Client: What is the starting design, and how does it sit on the target?

Consultant: It is a minibinder facing a YchJ family protein from Succinimonas, possibly just one domain of it. Every structure and binding effect here is predicted; none is measured.

Client: Here is the target: MQKYDLSKCPCGSGRSYAECCAGLHNGTRQAETPLELLRGRYTAYALLNGDYIKASWHPDYCPNMPARLMVADYKKIKLTGLIVIREEITGDRGMVEYQARLRIGARFDCIHEIANYVKTEGKWYYTDGELVR

And the starting binder: NEIEEIKRILNKLEGVIEKLMAFVQVAKAEVIERMDESDDEEEEEEDAEELLPLVIAFHELQQDFSRVRRMLRELDEQ

Modelled complex:
């Protein structure tokens, strides 16, 4: 069973995956804002693209683990929605507050994060974040 | 001095977090493997109940790891 219908990007932008996050994942374009990077990373988790998760994580902050393990959980997790609350950009620093809704079996939960980003040598990276309870 | 002691504590904490992440990752992998091999709906629901808190804990540990690295970087810039 296909878990996601890619005629709409899982990130909820309203565009198809091919016209939205695919270019970020295949390297033909770069995220121009923290929000675009968030959408790319969210969709990467959904599609089990650990390489993008690792490549988009700033190397000074990234956990030391194989790319495939960064997304392995998402084999059993359905991401059911991305809600962007706010984005703030100041020079080469950025922040996005978001909720990612998820389902495992019959159980539902939500990751609510204030995520930080930095632009280094013209490229945005995820650095770290804080979970909101 | 006080800053060097804080750095030493943060480096130790980083290592502890990495070990916890590895432990939780193994536990998650075992549950996922059971779910892959099962066709029993009640076993899958029980496995999902076991998996969810592990996923959340792993995410929290990743955030803690990254934050500790941020704190260390900020202290080095002083």
């Amino acid at each position: 069973m296909q878990k996601y219908d890619l005629s709409k990007c899982p990130c909820g932008s309203g565009r198809s995956y091919a016209e939205c996050c695919a270019g970020l994942h295949n390297g033909t374009r770069q995220a121009e804002t923290p929000l675009e990077l968030l959408r790319g990373r969210y969709t990467a988790y959904a599609l089990l693209n650990g390489d993008y998760i690792k490549a988009s994580w700033h190397p000074d902050y990234c956990p030391n683990m194989p790319a495939r393990l960064m997304v392995a959980d998402y084999k059993k997790i359905k991401l059911t929605g991305l809600i962007v609350i706010r984005e703030e950009i100041t020079g080469d620093r950025g922040m996005v507050e978001y909720q990612a809704r998820l389902r495992i079996g019959a159980r539902f939960d939500c990751i609510h994060e204030i995520a930080n980003y930095v632009k280094t040598e013209g490229k945005w990276y995820y650095t770290d974040g804080e979970l909101v309870r | 001095n006080e800053i060097e002691e804080i750095k030493r504590i943060l480096n130790k904490l980083e290592g502890v977090i990495e070990k916890l992440m590895a432990f939780v990752q193994v536990a998650k992998a075992e549950v996922i493997e059971r779910m892959d091999e099962s066709d029993d709906e009640e076993e899958e629901e029980e496995d999902a109940e076991e998996l969810l808190p592990l996923v959340i804990a792993f995410h929290e540990l990743q955030q803690d790891f990254s934050r500790v690295r941020r704190m260390l970087r900020e202290l080095d810039e002083q």

Consultant: The binder's first helix forms salt bridges from Lys28 and Asp36 to target Asp73 and Lys76. Its second helix crosses the target's strands, from Ile104 to Leu131, and reaches the target loop around Tyr61. Each round alters the baseline, the best design so far.

Client: Does p.Ile32Glu + p.Arg70Asp make it bind better?

Consultant: No, predicted binding is far worse, with no reliable pose. Binder Ile32 rests on target Lys76, and binder Arg70 pairs with target Asp128. An aspartate there could repel Asp128, but either swap may be responsible.

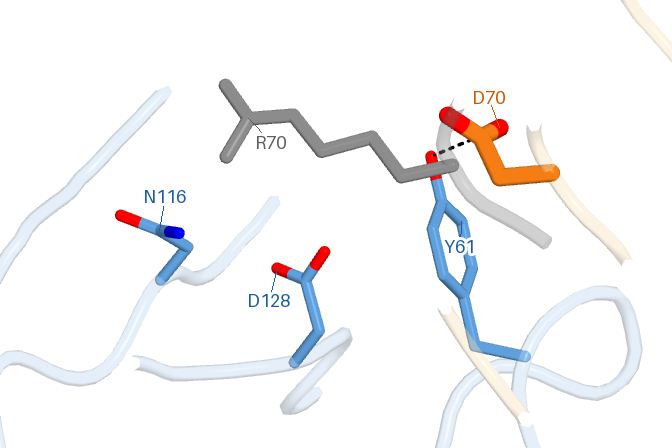
p.Arg70Asp near target Tyr61 and Asp128, with the old side chain gray, the new one orange and target residues blue. Here and below, any dashes link polar atoms that lie close in one sampled model; the text counts only contacts that most of the models share.

Client: After p.Met35Ile + p.Phe58Leu, how well does it bind?

Consultant: Far less well, by prediction, and the model cannot place it confidently. In the baseline, binder Met35 lies against target Lys76 and binder Phe58 against target Met65. Shorter replacements may loosen that fit.

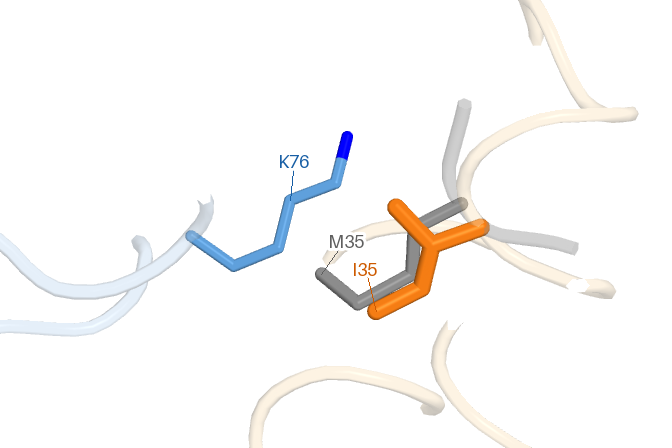
p.Met35Ile beside target Lys76.

Client: Does p.Gln63Met + p.Phe65Arg disrupt association?

Consultant: No, association is predicted to improve, so this becomes the baseline. Binder Met63 gives up glutamine's hydrogen bond to target Glu113 but lies along target Glu113, Gly129, Glu130 and Leu131, a stretch that may suit a flexible, nonpolar chain. Binder Arg65 only grazes target Cys62 and Pro63, where phenylalanine packs. The credit cannot be divided.

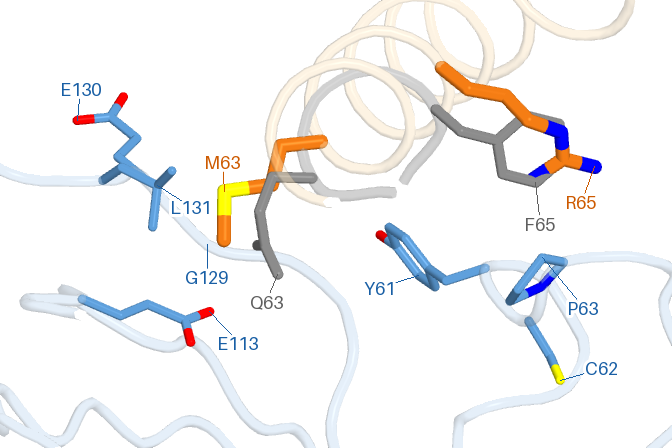
p.Gln63Met and p.Phe65Arg with target Tyr61, Pro63, Glu113 and Leu131.

Client: Does p.Arg65Tyr improve binding?

Consultant: No, predicted binding falls. The tyrosine packs against target Pro63, which arginine only brushes, and binder Arg73 gains a salt bridge to target Asp60. These contacts don't explain the decline.

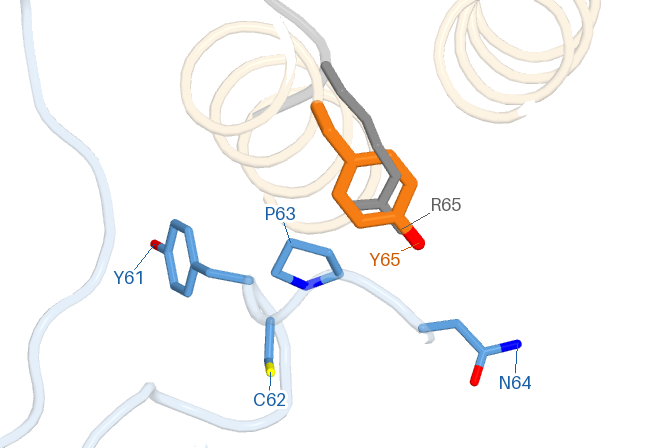
p.Arg65Tyr near target Tyr61, Cys62 and Pro63.

Client: How does it fare with p.Ile32Gln?

Consultant: Probably less well, the model says. The glutamine leaves target Lys76 and merely skims target Ala72 and Asp73, while binder Lys28, Leu51 and Phe58 lose packing. Isoleucine against the lysine's hydrocarbon stem may help seat both helices.

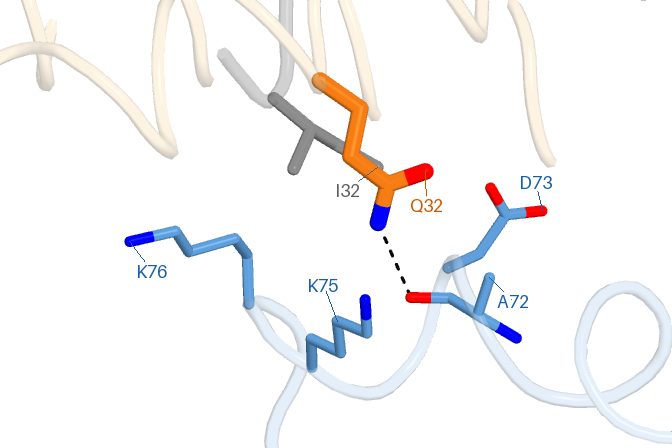
p.Ile32Gln with target Ala72, Asp73 and Lys76.

Client: Does p.Gln25Lys + p.Leu52Asp disrupt association?

Consultant: Yes, severely in the prediction, leaving no trustworthy pose. Binder Gln25 has little contact to lose, whereas binder Leu52 covers target Ile104, Arg107 and Asp109. An acid between a hydrophobe and another acid is a plausible cause, though it isn't tested alone.

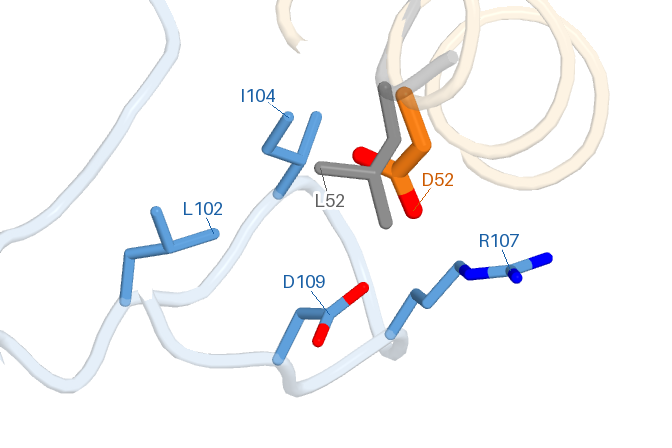
p.Leu52Asp, overlaid on the baseline's pose, with target Leu102, Ile104, Arg107 and Asp109.

Client: Does p.Leu52Gly make it bind better?

Consultant: No, it is predicted to bind worse. Glycine hardly reaches the target patch that leucine covers, though binder Pro53 and Ile56 pick up contacts there. The site seems to need bulk, and glycine also tends to destabilize helices.

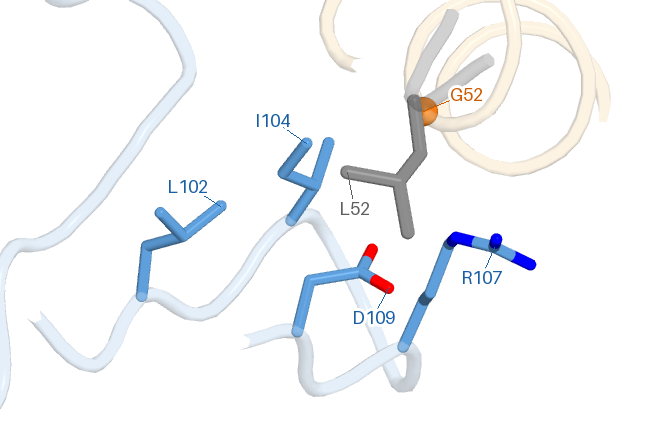
p.Leu52Gly facing target Leu102, Ile104, Arg107 and Asp109.

Client: After p.Met35Ile + p.Arg73Trp, how well does it bind?

Consultant: Less well, according to the model. Binder Ile35 still meets target Lys76, but binder Leu51 no longer does. The tryptophan lies against target Asp60 and Tyr61, without arginine's hydrogen bond to Tyr61. Either loss could matter.

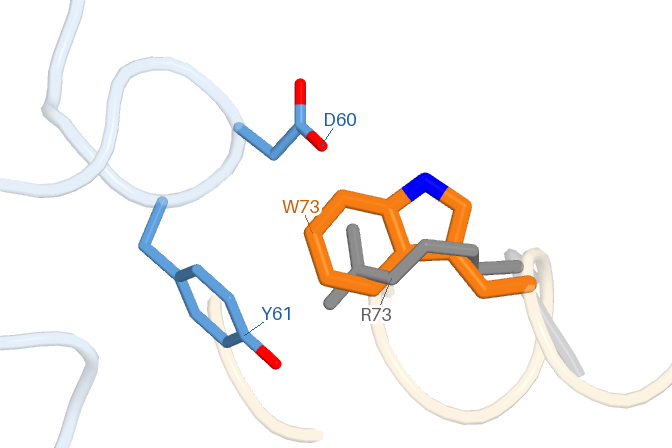
p.Arg73Trp beside target Asp60 and Tyr61.

Client: Does p.Arg65Tyr + p.Ser66Val disrupt association?

Consultant: Yes, predicted association weakens. Valine fits against target Tyr61 and Asp128 more closely than serine, but binder Tyr65 finds no lasting partner. The tyrosine is already unfavorable alone, and valine doesn't rescue it.

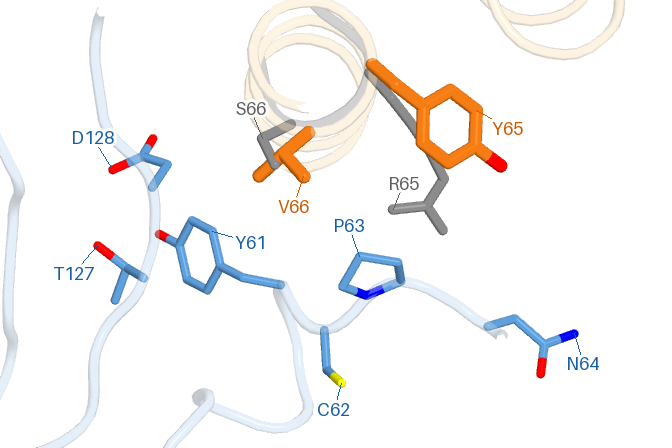
p.Ser66Val and p.Arg65Tyr with target Tyr61, Pro63 and Asp128.

Client: Does p.Leu52Phe strengthen binding?

Consultant: Yes, predicted binding rises, and this is the new baseline. The ring keeps leucine's contacts with target Ile104 and Asp109 and trades target Arg107 for Leu102. A larger hydrophobe probably fills this nonpolar patch on the strands better.

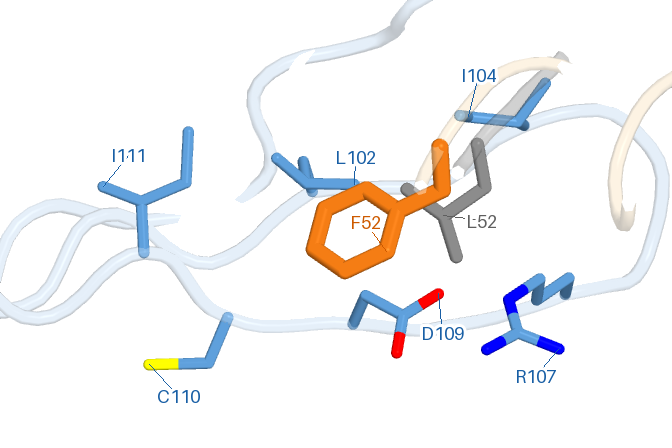
p.Leu52Phe with target Leu102, Ile104, Arg107 and Asp109.

Client: How well does it bind after p.Glu49Lys + p.Met71Arg?

Consultant: Better, by prediction, so both swaps carry forward. Binder Lys49 lies along target Arg107, which the glutamate now scarcely touches, while position 71 makes no stable contact either way. Binder Ser66 gains a hydrogen bond to target Asp128. With like charges now adjacent, the contacts offer no clear explanation.

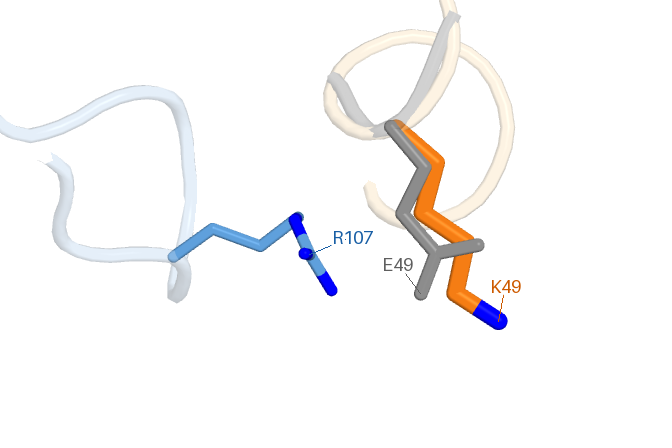
p.Glu49Lys beside target Arg107.

Client: Does p.Gln62Tyr disrupt association?

Consultant: No, predicted association is about unchanged, and the baseline stays. Tyrosine keeps glutamine's packing on target Trp57 and Pro63, and adds hydrogen bonds to target Trp57 and the backbone of Tyr61 and Thr127. Binder Phe58 and Met63 lose packing, perhaps cancelling the gain.

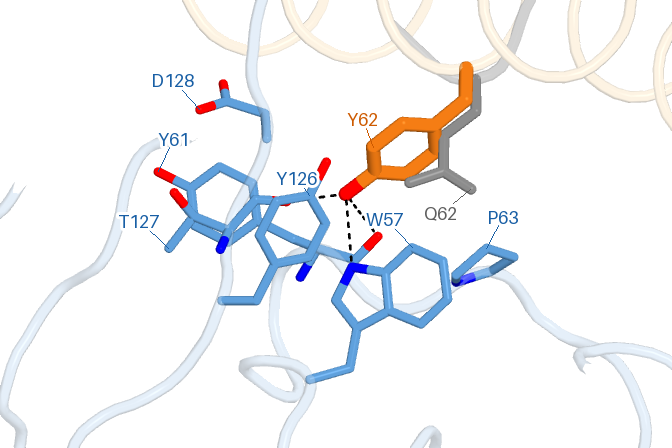
p.Gln62Tyr with target Trp57, Tyr61, Pro63 and Thr127.

Client: Does p.Arg65Gly make it bind better?

Consultant: No, predicted binding is far worse. In this baseline, binder Arg65 donates a hydrogen bond to the backbone of target Tyr61. Glycine loses it, and binder Gln62 slips off target Trp57. Neighbors form new backbone bonds, but apparently cannot compensate; a floppier helix may contribute.

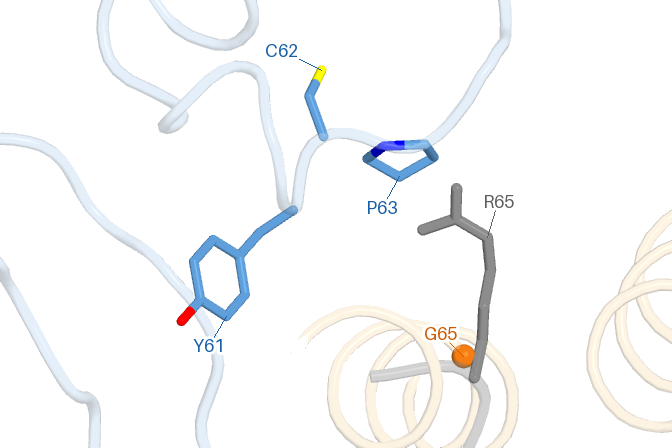
p.Arg65Gly near target Tyr61, Cys62 and Pro63.

Client: After p.His59Leu + p.Gln62Tyr, how well does it bind?

Consultant: Better, the model predicts, making this the baseline. Binder Leu59 settles against target Ile111, which histidine only grazes, and binder Tyr62 again forms its hydrogen bonds. Since tyrosine alone is neutral, the leucine's hydrophobic fit likely makes the difference, by itself or together with the ring.

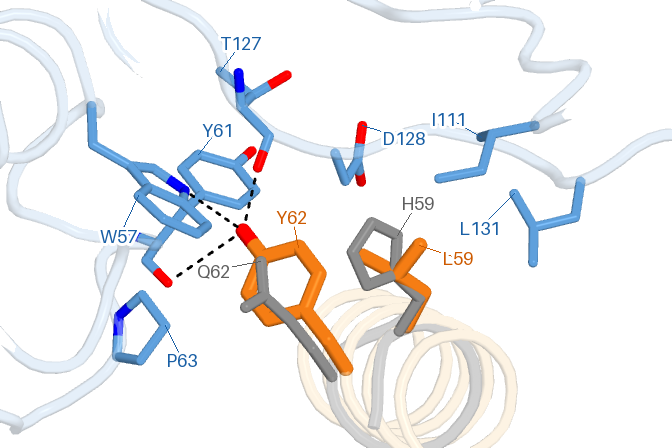
p.Gln62Tyr and p.His59Leu with target Trp57, Tyr61, Ile111 and Thr127.

Client: Does p.Ile32Gln + p.Ile56Phe disrupt association?

Consultant: Yes, it is predicted to suffer. Binder Gln32 trades packing on target Lys76 for a hydrogen bond to target Ala72's backbone. Binder Phe56 shifts from target Leu131 to Asp109, Cys110 and Ile111, while binder Phe52 loses that isoleucine. The rings may compete, but the glutamine's earlier cost could be explanation enough.

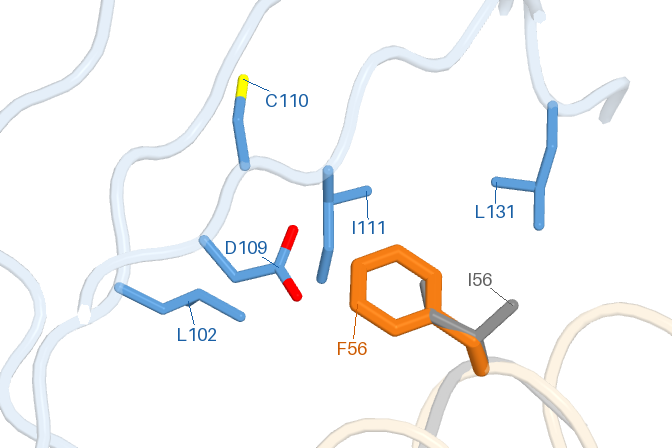
p.Ile56Phe with target Asp109, Cys110, Ile111 and Leu131.

Client: Does p.Phe52Arg + p.Ile56Leu improve binding?

Consultant: No, predicted binding drops. Binder Arg52 forms a salt bridge with target Asp109, but sits near the positive target Arg107 and abandons target Leu102 and Ile111. Binder Leu56 loses hold of target Leu131. The charge pair apparently cannot repay the combined loss of packing.

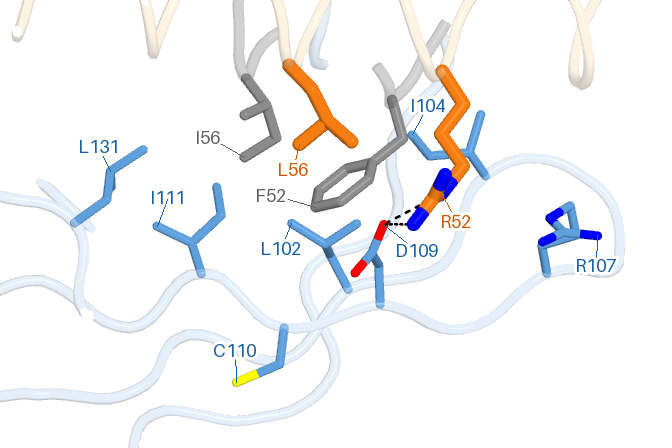
p.Phe52Arg and p.Ile56Leu with target Leu102, Arg107, Asp109 and Leu131.

Client: And how does it bind after p.Met35His + p.Arg65Tyr?

Consultant: Far less well in the prediction, with no dependable pose. The swaps remove methionine's packing on target Lys76 and arginine's bond to target Tyr61's backbone. Tyrosine is unfavorable in earlier rounds, and histidine may add to the damage.

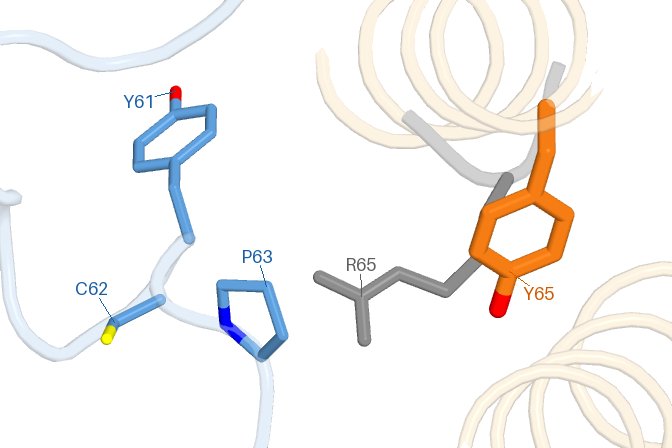
p.Arg65Tyr with target Tyr61, Cys62 and Pro63.

Client: Which design comes out best?

Consultant: The one carrying p.Glu49Lys + p.Leu52Phe + p.His59Leu + p.Gln62Tyr + p.Gln63Met + p.Phe65Arg + p.Met71Arg. It is predicted to bind far better than the start, with a confidently modelled interface.

Its sequence is: NEIEEIKRILNKLEGVIEKLMAFVQVAKAEVIERMDESDDEEEEEEDAKELFPLVIAFLELYMDRSRVRRRLRELDEQ

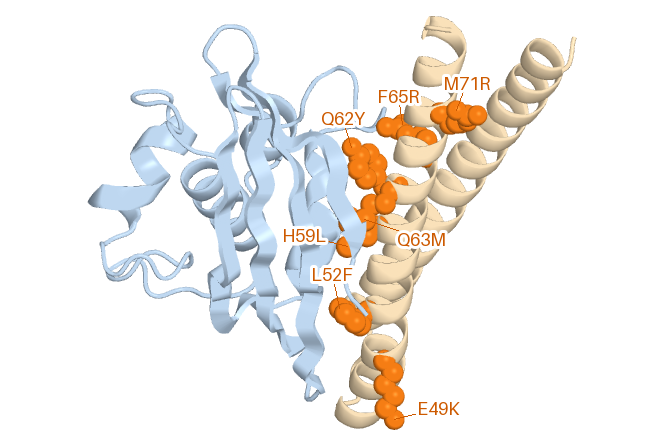
The final complex, with the target pale blue, the binder pale orange and side chains that differ from the start as orange spheres.

Client: So what does this target want from a binder?

Consultant: The predictions favor hydrophobic side chains over the target's strands: a large one such as binder Phe52 against target Leu102, Ile104 and Ile111, with binder Leu59 also on Ile111. Binder Met63 lies on target Leu131, though its benefit isn't isolated.

Around the target's Tyr61 loop, they favor hydrogen bonding, especially binder Arg65 to the backbone. Binder Tyr62 fits beside target Trp57, but helps only in a design with Leu59. Binder Ser66 and Arg70 hold target Asp128. On the first helix, the best design keeps nonpolar Ile32 and Met35 against target Lys76, flanked by the salt bridges from binder Lys28 and Asp36.

They argue against glycine at binder positions 52 and 65, tyrosine at 65 and glutamine at 32. On evidence from paired swaps only, they also discourage a charge at 52 or an acid at 70.